Side-chain substitutions in a minibinder for a helix-turn-helix regulator

The starting design is an 89-residue minibinder with three helices, which lies against a largely nonpolar surface of a helix-turn-helix transcriptional regulator from Hyphomicrobiales. All structures and effects on binding described here are computed, and none is measured.

Target sequence: MARFQSSEPVNIPDLAAASHMRVTSFRRHFKEVTGFSPLAFQRHIRLLEARKLLAGGSTNVSRVAYEVGYKSPSQFSREYKSIFGSAPVADLER

Starting binder: MSSSSSSSSFLKAIYEYVMERRESGDFSFDEEIEKPSDPFLREILERMKRKYKKLAKPLKQGKASKSDIAKIVILMLVLFYFFYLKKSQ

Backbone model:
Amino acid sequence: MARFQSSEPVNIPDLAAASHMRVTSFRRHFKEVTGFSPLAFQRHIRLLEARKLLAGGSTNVSRVAYEVGYKSPSQFSREYKSIFGSAPVADLER
Amino acid sequence: MSSSSSSSSFLKAIYEYVMERRESGDFSFDEEIEKPSDPFLREILERMKRKYKKLAKPLKQGKASKSDIAKIVILMLVLFYFFYLKKSQ
């Protein structure tokens, strides 16, 4: 079975094409089913993956940010804190 | 970007799985899914279970519209992602 890479973005056009849908229809149905946009879902999944990496003994927040697909460690930290309530560095202290 | 063809093959397999179950009328979604610990994922799972219950009757009767099938395919994609996240702990 093909392995999913956390750093790879979810390609909405590919998902829509594989489901025989236009992108607009895919986004609408995704939100109807999940309650969230595909982008909001992807963001939360990336942050959950980052949390696992931090808990797994990583000592470099910037490297984790890049690994899960962020271009800016500052933006990563803000979004992480917004979602989880604490900064990424706090999860290094297990 | 170069890995898009691998994602397409996987998604095509999910689409075929849904279509096969539609034809057989044997499509069960319930009770096999562990409750995730993350509140965001729990909310998504609960919404998906409610949506599936509304879709199950037309699907089992072979009367599901193209829109209903699209929703089921999306349900299966998200469920697989939940299983992948759990496995990669």

Binder helix 3 places I74 among target M21, F26, H29, F30 and V33, with V78 and Y81 continuing toward target F41. From helix 2, binder F40 and I44 cover target F36 and F41, while helix 1 reaches target L15, A18 and H20. Polar links include a hydrogen bond from binder D38 to target H44 and a salt bridge from binder K71 to target E32. All substitutions are in the binder, and each mutant is built on and compared with the current lead, initially the starting design.

1. The mutant M48->I/L85->Q/S88->Y is predicted to be tolerated, and the lead is unchanged. In helix 2, M48 rests on target V33, whereas isoleucine only grazes V33 and T34. In helix 3, Q85 gives up the leucine's contact with target I45 and its backbone hydrogen bond to target K52, and Y88 finds no lasting partner. New contacts from binder D38 to target H44 and binder K51 to target V33 may compensate.

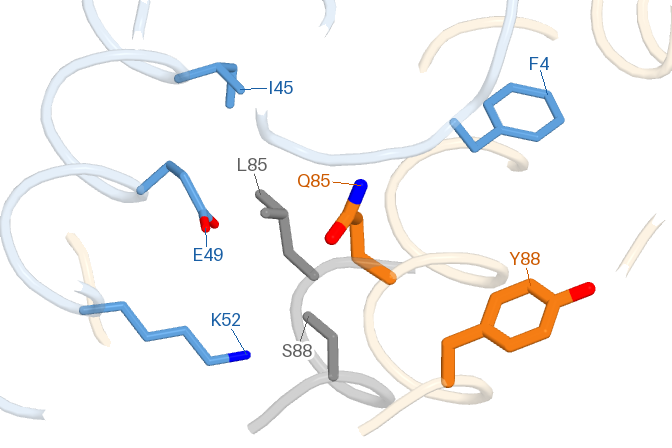
L85->Q and S88->Y near target F4, I45, E49 and K52, with old side chains in gray, new ones in orange and target residues in blue. Throughout, dashed lines are the polar contacts of just the one model drawn; only those that persist from model to model count as bonds in the text.

2. F40->N/R47->P/S67->L is disfavored by the calculation, which cannot place the mutant reliably. In the lead, F40 lies against target F36, F41 and H44, R47 meets target G35, and S67 skims target H29. Asparagine removes an aromatic face and proline could disrupt helix 2, but their effects cannot be separated.

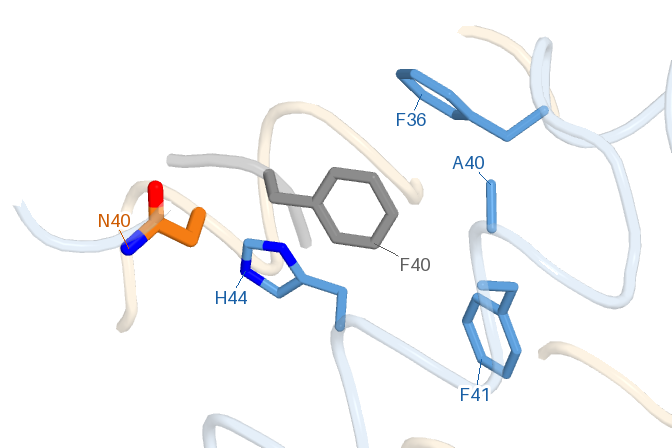
F40->N beside target F36, F41 and H44, with the mutant laid onto the earlier design's pose.

3. D38->A is predicted to diminish binding and leaves the binding mode uncertain. This loop aspartate hydrogen-bonds to target H44 and touches target L48. Alanine has no side-chain acceptor, so the result suggests that this polar link helps position the binder, although the aspartate might also stabilize the start of helix 2.

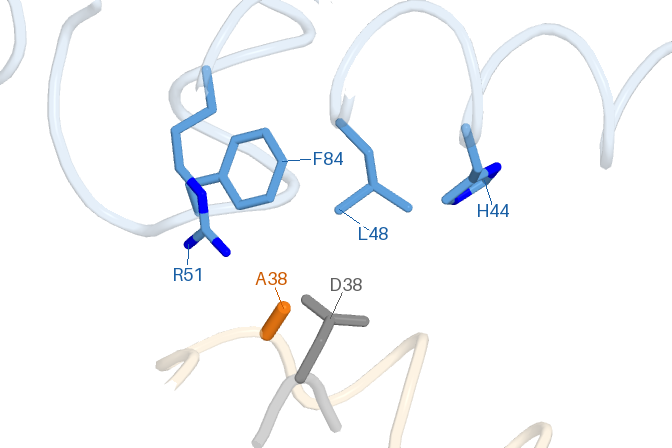
D38->A with target H44, L48, R51 and F84.

4. For I44->D/K51->W/L77->H, the predicted effect is negative, and no dependable complex emerges. I44 normally sits against target T34, F36 and F41, while K51 and L77 make only glancing contacts. Burying a carboxylate against aromatic rings is a plausible cost, though the other two substitutions may contribute.

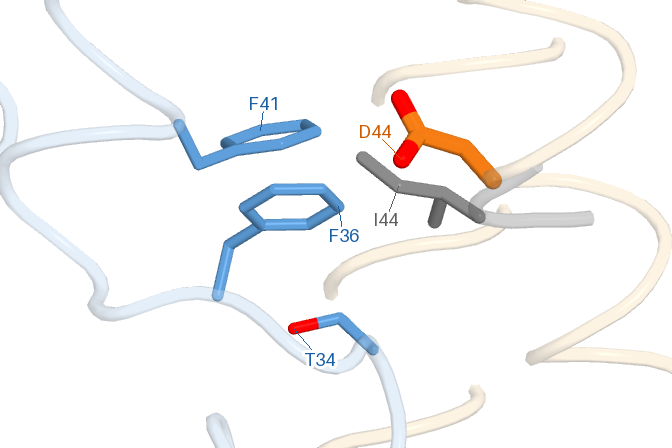
I44->D near target T34, F36 and F41, with the mutant superimposed on the earlier design's pose.

5. I44->N/Y84->E/L85->W is predicted to be damaging, with no well-defined placement. A polar group again replaces I44. Glutamate also removes the Y84 ring, which leans on target F4 and hydrogen-bonds to its backbone, and tryptophan adds bulk where L85 meets target I45. No single cause is isolated.

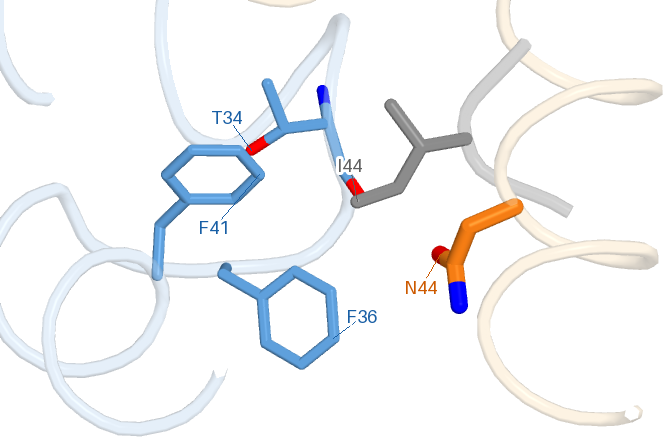
I44->N facing target T34, F36 and F41.

6. Y81->W is predicted to be roughly neutral and is not retained. The helix 3 tyrosine contacts target F4, F41 and I45, and tryptophan keeps an aromatic character with greater bulk. The mutant's position on the target is uncertain, however, so there is no evidence that it preserves those contacts.

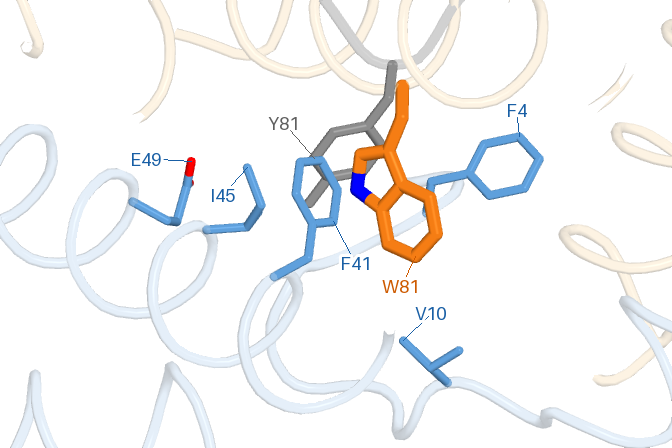
Y81->W among target F4, V10, F41, I45 and E49.

7. Y81->V is predicted to boost binding greatly and becomes the current lead. Valine keeps the contacts with target F41 and I45 and exchanges target F4 for V10, while binder E43 now reaches target F36. Since tryptophan brings no gain, the likely interpretation is that a compact nonpolar side chain fits here better than a large ring, letting the helices settle against the target.

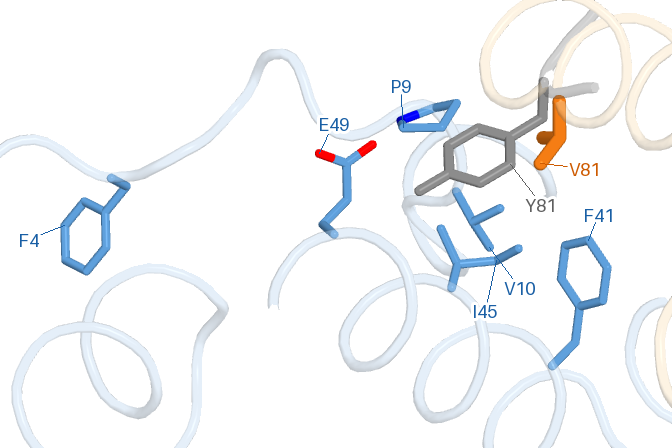
Y81->V with target F4, P9, V10, F41, I45 and E49.

8. The calculation finds L41->I/M48->I/L85->F strongly damaging and yields no trustworthy arrangement. The original residues touch target L48, V33 and I45, respectively. All the replacements are hydrophobic, so shape or helix stability may be the issue. M48->I is tolerated as part of mutant 1, which casts some suspicion on the other two, although the background differs.

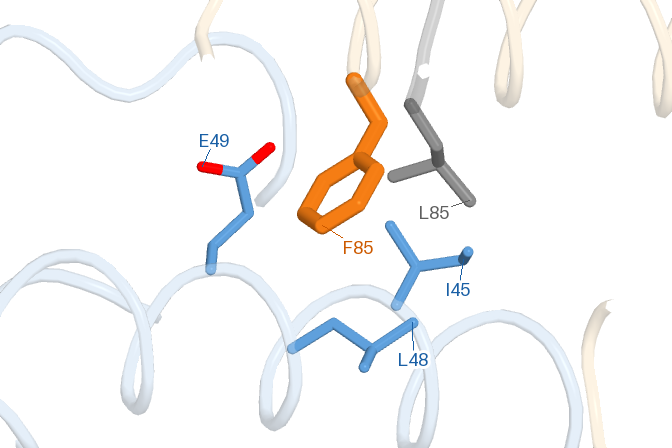
L85->F next to target I45, L48 and E49.

9. F80->G is predicted to be advantageous and joins V81 in the current lead. Neither residue at this helix 3 position has a persistent contact with the target, but binder V73 gains one with target S19. Removing the ring may let the binder's helices adjust. Glycine usually destabilizes a helix, and the contacts do not fully explain the gain.

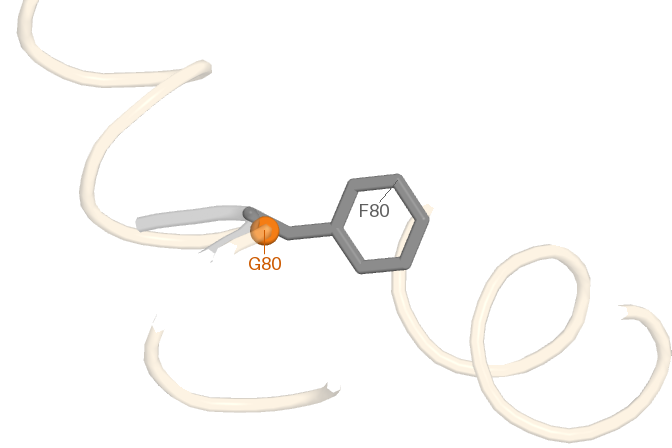
F80->G, with no target residue near enough to be drawn.

10. The predicted effect of F40->Y is negative, so phenylalanine stays. Tyrosine keeps the contacts with target F36, F41 and H44 and adds hydrogen bonding to the backbone of target A40 and F41. The cost of stripping water from the hydroxyl, or of accommodating it, may exceed that benefit. An added hydrogen bond does not guarantee a better design.

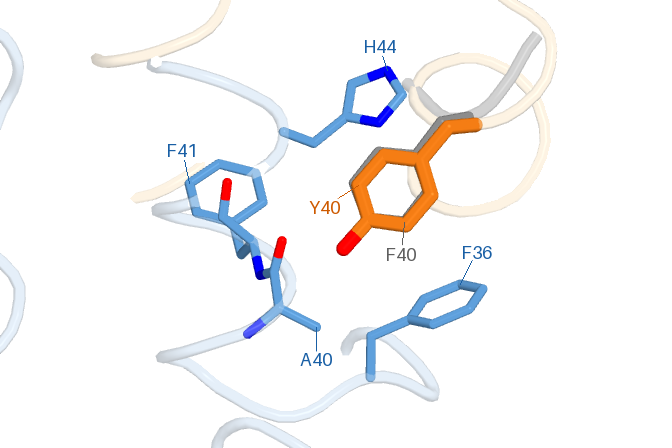
F40->Y against target F36, A40, F41 and H44.

11. R47->I makes little predicted difference and is not adopted. The helix 2 arginine lies along target T34 and G35. Isoleucine retains only T34, which binder M48 now also touches. The positive charge therefore appears dispensable in this background.

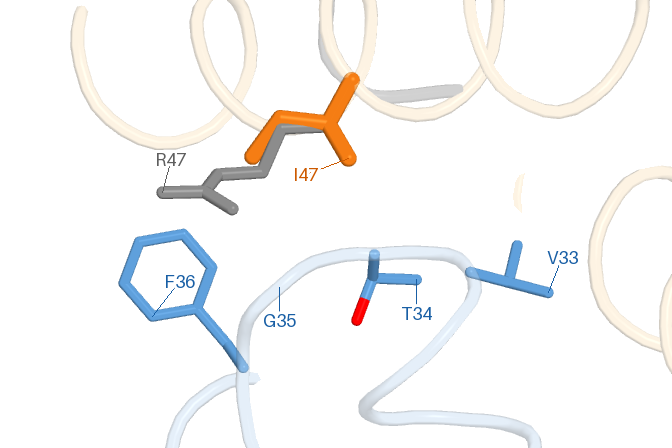
R47->I alongside target V33, T34, G35 and F36.

12. D38->A/F40->D/I74->L is heavily disfavored by the calculation, and its docking is unresolved. It removes the hydrogen-bonding partner of target H44, puts a charge where F40 meets target F36 and F41, and reshapes the side chain nestled between target M21, F26, H29, F30 and V33. D38->A is unfavorable alone in an earlier background, but the shares of the other two are unknown.

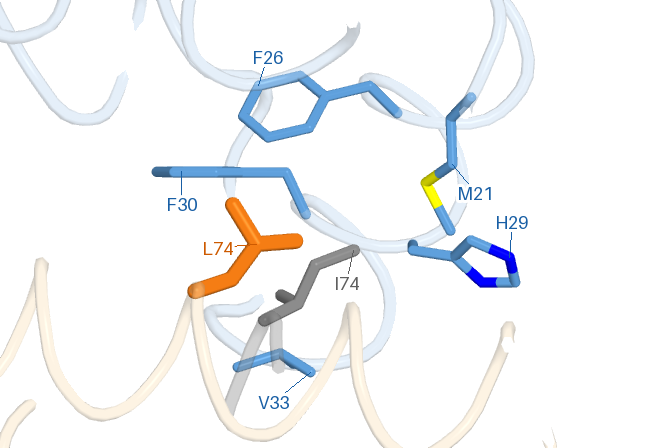
I74->L surrounded by target M21, F26, H29, F30 and V33.

13. L11->F/E43->R/Y84->I is favored by the calculation, and all three substitutions enter the current lead. In helix 1, F11 keeps target L15 and trades target A18 for V10. R43 touches target F36 as glutamate does, and I84 loses the tyrosine's contact with target P9. Elsewhere, binder R47 gains a hydrogen bond to the backbone of target E32 and a contact with V33, and binder L77 meets target S19. The larger ring may suit the nonpolar patch at target V10 and L15, but credit belongs to the set.

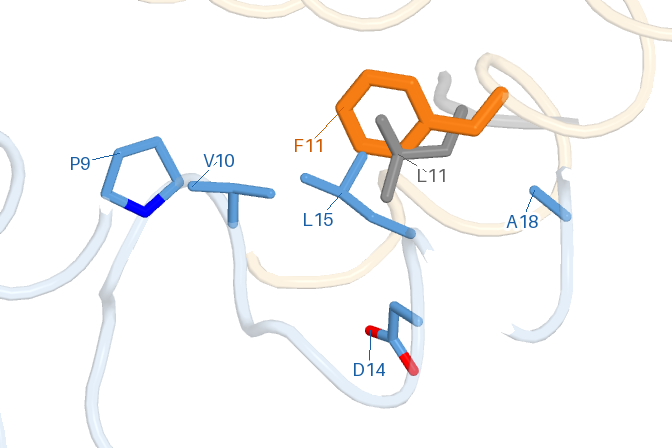
L11->F near target P9, V10, D14, L15 and A18.

14. S88->N is predicted to be tolerated, without displacing the lead. Near the end of helix 3, serine just brushes target E49 and K52, whereas N88 forms a backbone hydrogen bond with K52. A bond at this edge probably competes with water and so adds little.

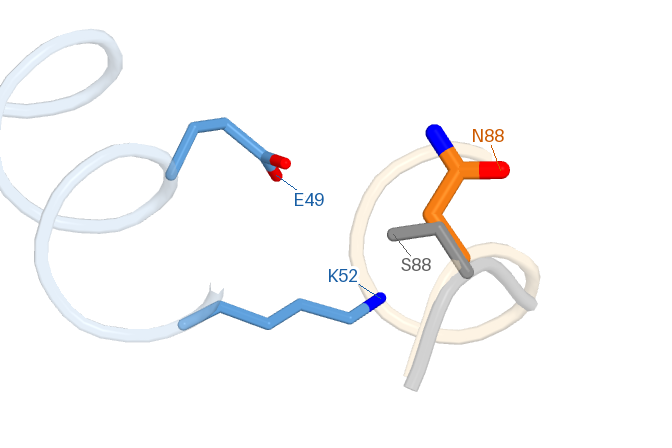
S88->N close to target E49 and K52.

15. With I44->A, predicted binding is essentially unchanged, and isoleucine is kept. Alanine still touches target F36 but loses T34 and F41, and binder V81 also loses target F41. In exchange, binder L41, M48 and L75 pick up target F41, T34 and V33, respectively. Neighbors apparently cover for the missing bulk, so any penalty from aspartate or asparagine here probably reflects polarity or poor helix propensity more than lost size.

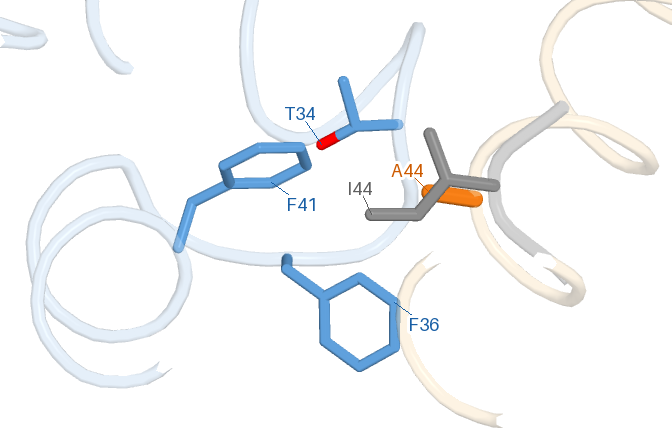
I44->A opposite target T34, F36 and F41.

16. F40->V/I44->A/Q89->E is predicted to diminish binding sharply, and no credible complex results. I44->A is tolerated alone and the terminal Q89 hardly reaches target K52, which makes F40->V the main suspect. Shrinking positions 40 and 44 together may also leave target F36 and F41 too poorly covered.

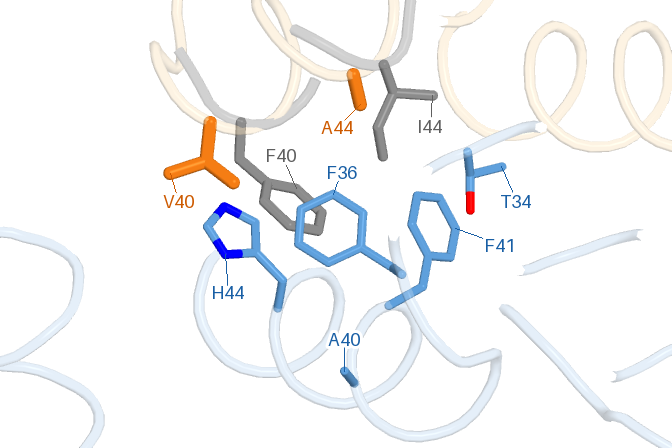
F40->V and I44->A with target T34, F36, A40, F41 and H44.

17. The predicted effect of R21->E is negligible, and the lead stands. Neither arginine nor glutamate at this helix 1 position maintains contact with the target, consistent with the indifference to charge reversal.

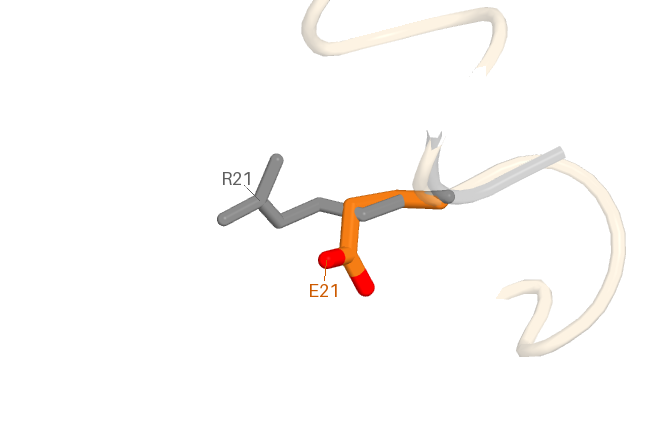
R21->E, where no target residue lies close enough to be shown.

18. V73->K/V78->H/V81->D is predicted to be severely damaging, and the binder shifts on the target. The helix 3 valines normally meet target S19 and M21 (V73), F30 and F41 (V78), and V10, L15 and F41 (V81). In the mutant, K73 hydrogen-bonds to the backbone of target S19, H78 has no stable partner, and D81 merely grazes target R3. Binder F11 and Y15 also lose their contacts with target L15, S19 and H20. Together, the polar replacements appear incompatible with this hydrophobic surface.

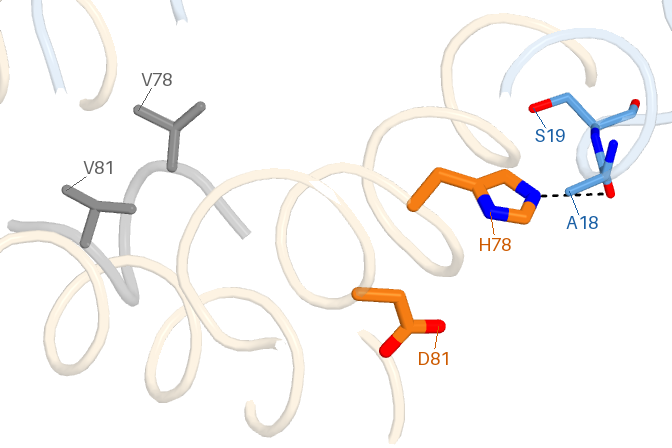
V78->H and V81->D with target A18 and S19, the old binder being laid onto the new pose.

The best design overall is mutant 13, which carries L11->F/E43->R/F80->G/Y81->V/Y84->I. It is predicted to bind far better than the starting design, and its interface is modelled with confidence.

Final binder: MSSSSSSSSFFKAIYEYVMERRESGDFSFDEEIEKPSDPFLRRILERMKRKYKKLAKPLKQGKASKSDIAKIVILMLVLGVFFILKKSQ

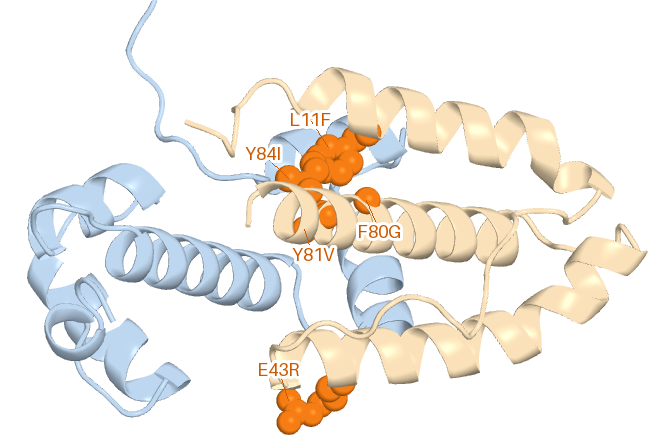
The final complex, with the target in pale blue, the binder in pale orange and side chains that differ from the start as orange spheres.

For this target, the predictions favor a continuous nonpolar face on binder helices 2 and 3. In the final model, binder I74 occupies the site formed by target M21, F26, H29, F30 and V33, and binder V78 covers target F30 and F41, although neither position is tested alone. The clearest preference is for compact valine over a large ring at binder position 81, facing target V10, L15 and F41. Binder position 40 favors phenylalanine against target F36, F41 and H44, while position 44 accepts isoleucine or alanine. Binder D38 is worth keeping as the hydrogen-bond partner of target H44.

Around this core, the preferred design links binder K71 and R47 to target E32, has glycine at position 80, and includes F11, R43 and I84 as a group. Binder positions 21 and 88 appear permissive. The predictions argue against a hydroxyl on binder F40, against trimming positions 40 and 44 together and, on the evidence of combined substitutions, against polar or charged side chains at binder positions 40, 44, 78 and 81.